The target was an antitoxin Xre/MbcA/ParS-like toxin-binding domain-containing protein from Alphaproteobacteria.

Target sequence: MSIESTEVAKPQTRQFRRRVDKPRLTPDAAIRQGRVATLAWERLRDNDAVIAFLNTHADALGGRPLDVAISGEAGIAAVIAHLDATHPKG

Starting nanobody, numbered sequentially along the chain: QVQLVESGGGLVQAGDSLRLACAASGIKSILLNVGWFRQAPGKEREYIARINVLDGGTYYADSVKGRYTISRDNAKNTAYLQMNSLKPEDTANYYCAARKFTLDTDDESDYDYWGQGTQVTVSS

Every structure and binding outcome described here was predicted by computation, and none was measured.

## Mutant 1: position 54

The nanobody's CDR2 was mutated from L to V at position 54, and the modelled interaction stayed about as strong. Leucine had rested against target Q33 and A37, with a backbone hydrogen bond to target N55. In a shifted pose, valine kept these contacts and reached target L66, while binder D55 gained a hydrogen bond to Q33. The shorter aliphatic side chain apparently sufficed, but the starting design remained the template.

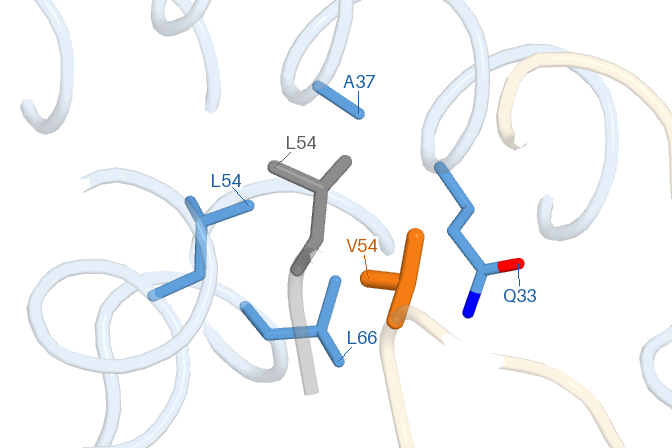
L to V at position 54 beside target Q33, A37, L54 and L66, with the old side chain gray, the new one orange and target residues blue. Here and below, any dashes link polar atoms that lie close in one sampled model; some don't hold up in repeat predictions, and the text doesn't count them.

## Mutant 2: positions 32 and 58

Pairing L to I at position 32 in CDR1 with T to E at position 58 in CDR2 strengthened the modelled interaction. Binder L32 had lacked a steady partner, whereas isoleucine brushed target Q33, G34 and A37. Binder T58 had grazed target K22, and the longer glutamate lay against target V20.

The pose moved, settling binder I30 against target A37, W41 and V50 at the cost of contacts made by binder L31, Y59 and F101. That hydrophobic seat may explain the gain, though neither mutation could be credited alone. This mutant became the template.

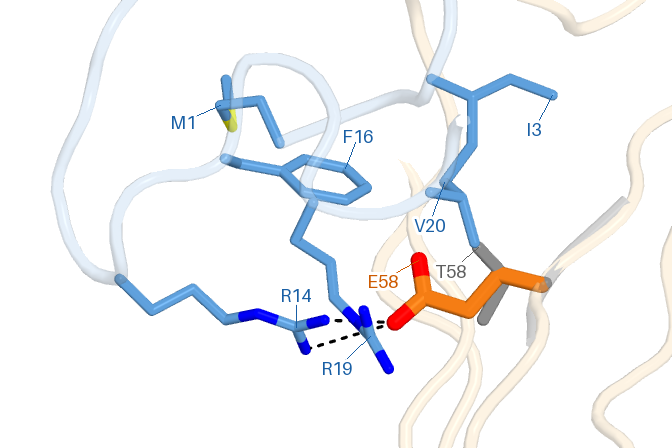
T to E at position 58 near target R14, F16, R19 and V20, with the old binder laid onto the new pose.

## Mutant 3: positions 28 and 54

K to T at position 28 in CDR1, together with L to V at position 54, left the modelled interaction essentially unchanged. Threonine skimmed target W41, as lysine had. Valine gave up target A37 but held Q33, L66 and the backbone bond to N55, and a shift in pose brought binder V53 against target I51. These small changes seemed to balance, and the template was retained.

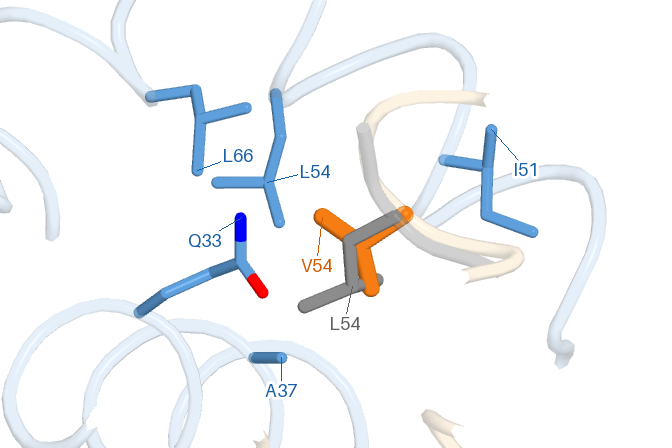
L to V at position 54 among target Q33, A37, I51, L54 and L66.

## Mutant 4: positions 55, 101 and 103

With D to L at position 55 in CDR2, plus F to Y at position 101 and L to P at position 103 in CDR3, the modelled interaction became much weaker. Leucine met target L25 but could not replace aspartate's hydrogen bond to target Q33. Tyrosine and proline pressed more closely on target G34 and A30, respectively, than their predecessors had. However, the pose shifted and binder I30 left target W41 and V50. The new contacts probably could not repay those losses, and the mutations were dropped.

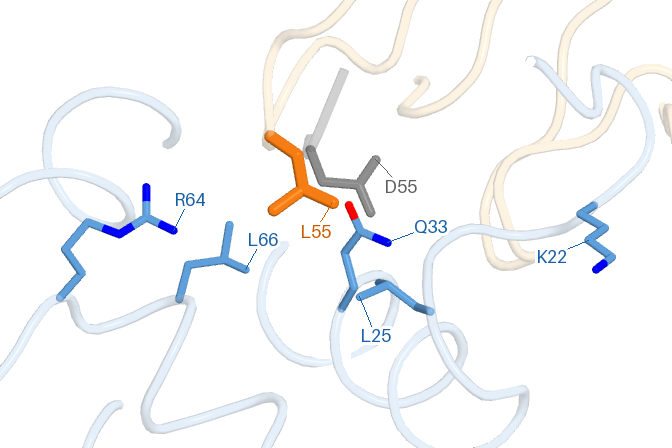
D to L at position 55 near target K22, L25, Q33 and L66.

## Mutant 5: positions 32, 52 and 103

This mutant combined I to D at position 32, N to H at position 52 in CDR2 and L to Y at position 103. The modelled interaction weakened sharply, and the nanobody could not be placed reliably. In the template, binder N52 had hydrogen-bonded to target Q33, I32 had lain near target G34 and A37, and L103 had grazed target P27 and A30. A charge against the helix face or a ring disrupting the hydrogen bond could each have been responsible.

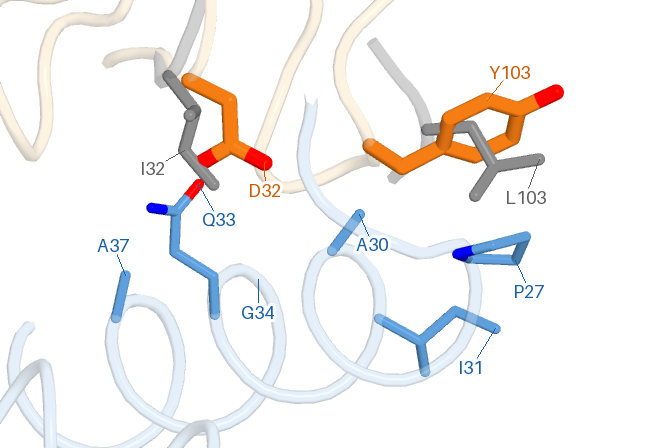
L to Y at position 103 and I to D at position 32, laid onto the template pose near target P27, A30, Q33, G34 and A37.

## Mutant 6: position 54

On its own, L to S at position 54 made the modelled interaction far weaker, leaving no dependable pose. Leucine had covered target Q33, A37 and L66. Serine has the same backbone groups for bonding to target N55, but its small polar side chain presumably left this largely nonpolar patch unfilled.

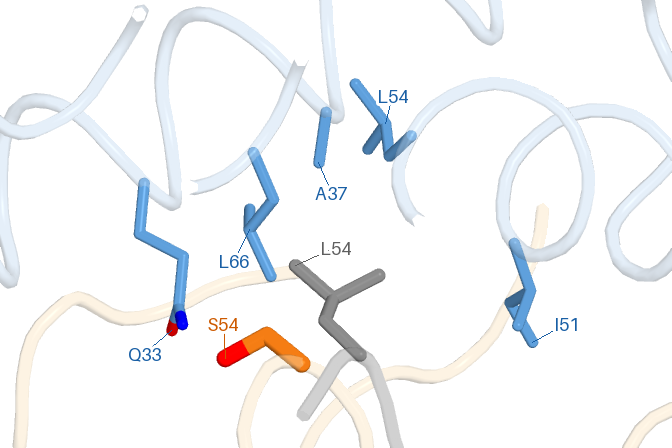
L to S at position 54, laid onto the template pose among target Q33, A37, I51, L54 and L66.

## Mutant 7: position 54

A much weaker modelled interaction followed L to F at position 54. No trustworthy arrangement emerged to replace leucine's fit against target Q33, A37 and L66. Since valine had been tolerated, hydrophobicity alone seemed insufficient: the rigid ring may have been too bulky to let the backbone approach target N55.

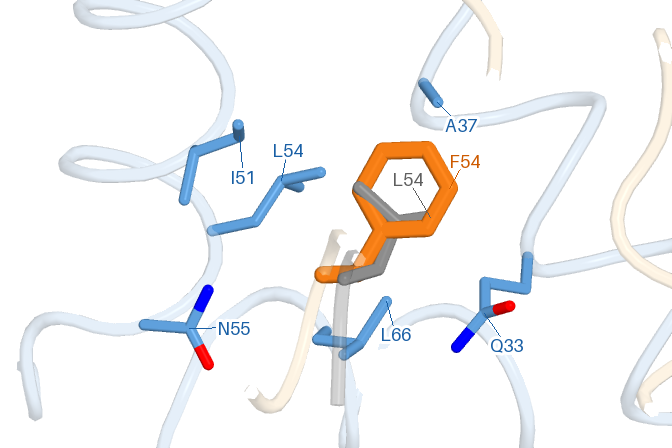
L to F at position 54 beside target Q33, A37, N55 and L66.

## Mutant 8: positions 54 and 55

When L to F at position 54 was joined by D to S at position 55, the modelled interaction was again far weaker than the template's, with the pose unresolved. The mutations removed both the leucine beside target L66 and the aspartate bonded to target Q33. Phenylalanine alone had already caused a large loss, so serine's own effect could not be judged, beyond its offering no rescue.

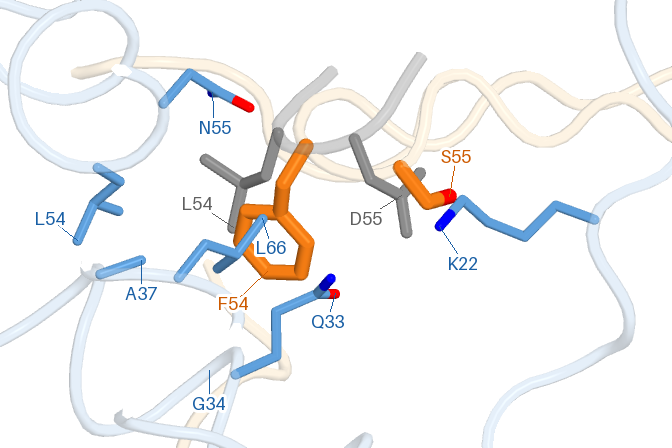
L to F at position 54 and D to S at position 55, laid onto the template pose near target K22, Q33, A37, N55 and L66.

## Mutant 9: positions 29, 59 and 101

S to T at position 29 in CDR1, Y to D at position 59 in CDR2 and F to I at position 101 together weakened the modelled interaction. Threonine still grazed target W41 but exchanged N47 for T38, and isoleucine brushed target A30 where phenylalanine had brushed G34. Tyrosine had skirted target K22, P23 and R24, yet aspartate found no lasting partner despite those positive charges.

The altered pose also broke the bond from binder D55 to target Q33 and parted binder E58 from target V20, which may account for the decline. The template stood.

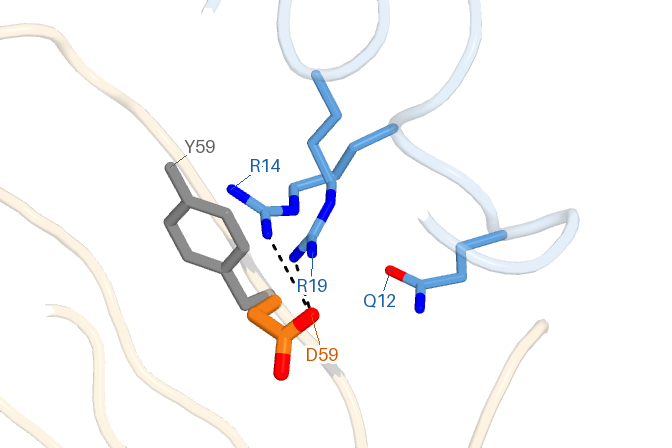
Y to D at position 59 near target Q12, R14 and R19, with the old binder laid onto the new pose.

## Mutant 10: positions 29 and 55

The modelled interaction lost much of its strength with S to L at position 29 and D to N at position 55, and the nanobody's placement became uncertain. Serine had sat lightly against target W41 and N47, where leucine might have been crowded. Asparagine could in principle have kept aspartate's hydrogen bond to target Q33, but lacked its charge. The two effects could not be separated.

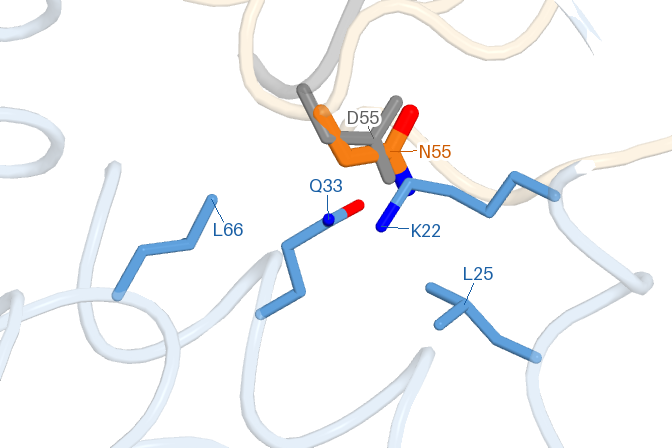
D to N at position 55, laid onto the template pose near target K22, L25, Q33 and L66.

## Mutant 11: positions 32, 52 and 54

Introducing I to M at position 32, N to D at position 52 and L to R at position 54 greatly weakened the modelled interaction. No credible pose remained. All the replaced residues had touched target Q33, binder N52 through a hydrogen bond. Aspartate lacks asparagine's donor group, and arginine brought bulk and charge to the patch by target A37 and L66. Either was a plausible cause, and methionine's part was unknown.

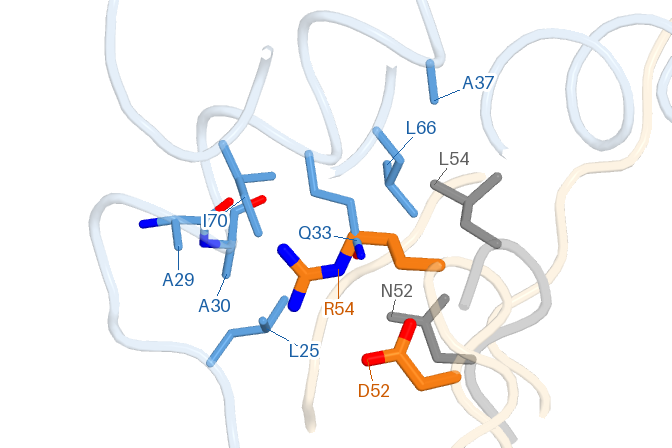
L to R at position 54 and N to D at position 52, laid onto the template pose near target A30, Q33, A37 and L66.

## Mutant 12: positions 29 and 59

S to V at position 29 came with Y to W at position 59, and the modelled interaction turned out far weaker, without a well-defined pose. The original residues had made only glancing contacts, serine with target W41 and N47 and tyrosine with target K22 through R24. Those contacts did little to explain so large a loss, although both replacements were bulkier.

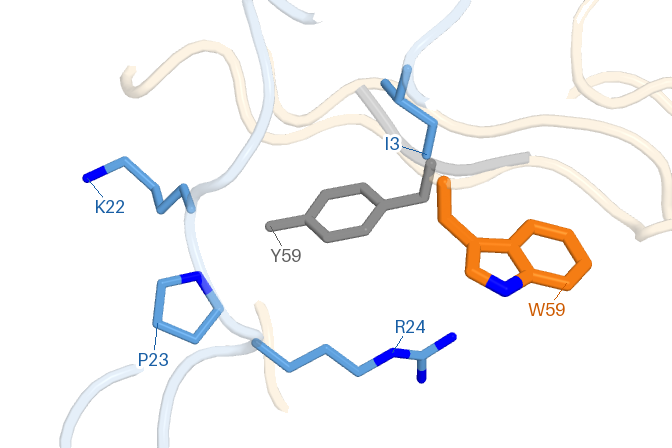
Y to W at position 59, laid onto the template pose near target K22, P23 and R24.

## Mutant 13: position 103

In CDR3, L to S at position 103 gave a stronger modelled interaction. Leucine had only skimmed target P27 and A30, and serine made no persistent contact, so the contacts at this position did not explain the gain. A small polar residue may simply have suited an exposed part of the loop better. The mutation was carried into the template.

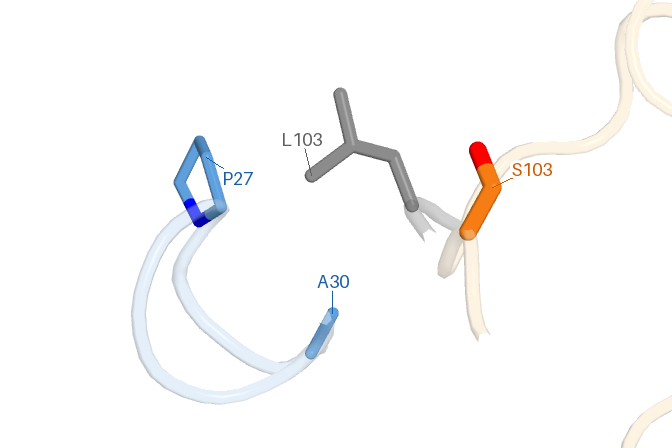
L to S at position 103 beside target P27 and A30.

## Mutant 14: position 59

Y to L at position 59 made little difference to the modelled interaction. In the updated template, tyrosine had leaned on target R24, which leucine only brushed. Binder T102 lost target Q33, and binder D104 lost its hydrogen bond to the backbone of target L25, while the binder's L54 gained contact with the target's own L54. The aromatic ring thus appeared dispensable, but the template kept it.

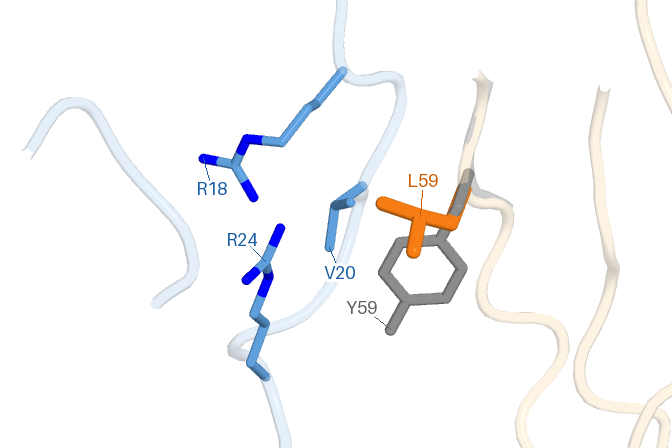
Y to L at position 59 near target R18, V20 and R24, with the old binder laid onto the new pose.

## Mutant 15: positions 28, 54 and 104

The modelled interaction grew stronger with K to T at position 28, L to V at position 54 and D to E at position 104 in CDR3. Threonine again grazed target W41, and valine kept target Q33, L66 and the N55 backbone bond while releasing A37. Aspartate had touched and hydrogen-bonded to target R24 and L25. The longer glutamate instead lay along R24 and formed a salt bridge with it, as binder D106 lost its own bridge to R24 and binder T102 left Q33.

The first two mutations had been neutral together on an earlier template, which pointed to glutamate without isolating it. All three entered the template.

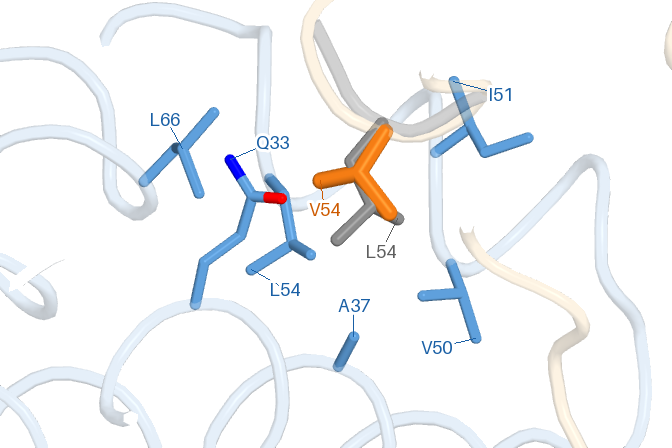
L to V at position 54 among target Q33, A37, V50, I51, L54 and L66.

## Mutant 16: positions 30, 54 and 58

I to T at position 30 in CDR1, V to I at position 54 and E to V at position 58 yielded a weaker modelled interaction. Threonine stayed against target A37 and hydrogen-bonded to its backbone, but no longer reached W41 or V50. Isoleucine at position 54 added target A37 and L54 to valine's contacts, while valine at position 58 lost glutamate's light touch on target V20 through K22. The lost hydrophobic cover of W41 and V50 was a likely cause, though it was not tested alone. The template was unchanged.

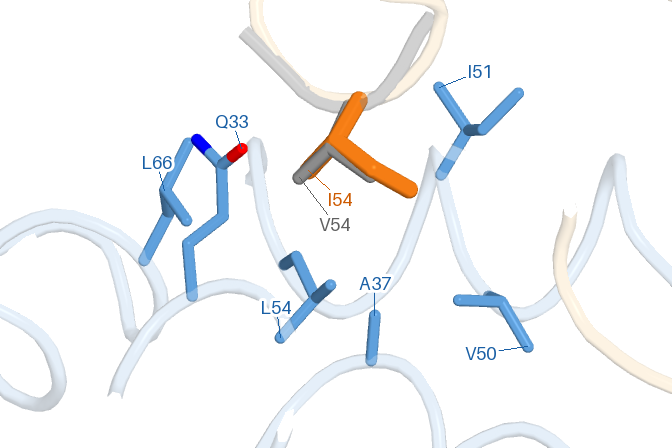
V to I at position 54 among target Q33, A37, V50, I51, L54 and L66.

## Mutant 17: positions 29, 54 and 102

After S to I at position 29, V to Y at position 54 and T to H at position 102 in CDR3, the modelled interaction was much weaker and no convincing pose was found. Larger side chains had replaced the serine near target W41, the valine against target Q33 and L66, and the threonine against target A30. Tyrosine recalled the poor result with phenylalanine at position 54, but any of the mutations could have contributed.

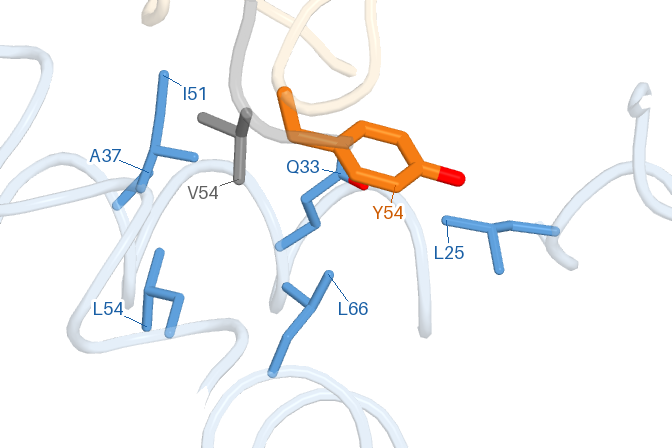
V to Y at position 54 near target Q33, A37, I51, L54 and L66.

## What the predictions favored

Mutant 15 was the best design overall, carrying T28, I32, V54, E58, S103 and E104. Its modelled interaction was far stronger than the starting design's, although the predicted interface was only moderately certain.

Final sequence: QVQLVESGGGLVQAGDSLRLACAASGITSILINVGWFRQAPGKEREYIARINVVDGGEYYADSVKGRYTISRDNAKNTAYLQMNSLKPEDTANYYCAARKFTSETDDESDYDYWGQGTQVTVSS

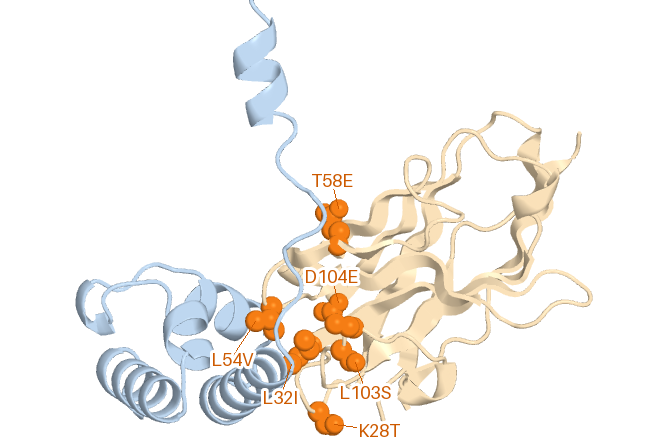
The final complex, with the target pale blue, the binder pale orange and side chains that differ from the start as orange spheres.

The predictions favored aliphatic side chains against the target's helices: binder I30 on A37, W41 and V50, binder I32 on G34 and A37, and binder V53 on I51. Binder position 54 suited valine or leucine, resting against target Q33 and L66 with its backbone bonded to target N55.

Polar contacts completed the predicted interface. Binder N52 and D55 hydrogen-bonded to target Q33, D55 also bonded through its backbone to target K22, and binder E104 paired with target R24. At the edges, binder T102 met target A30, and framework N74 and N77 met target I51 and N47, respectively. Serine was preferred to leucine at binder position 103.

The clearest substitutions to avoid were serine and an aromatic ring at binder position 54. Enlarging binder S29, making I30 polar and replacing N52 or D55 also accompanied weaker predicted binding, though always alongside other mutations.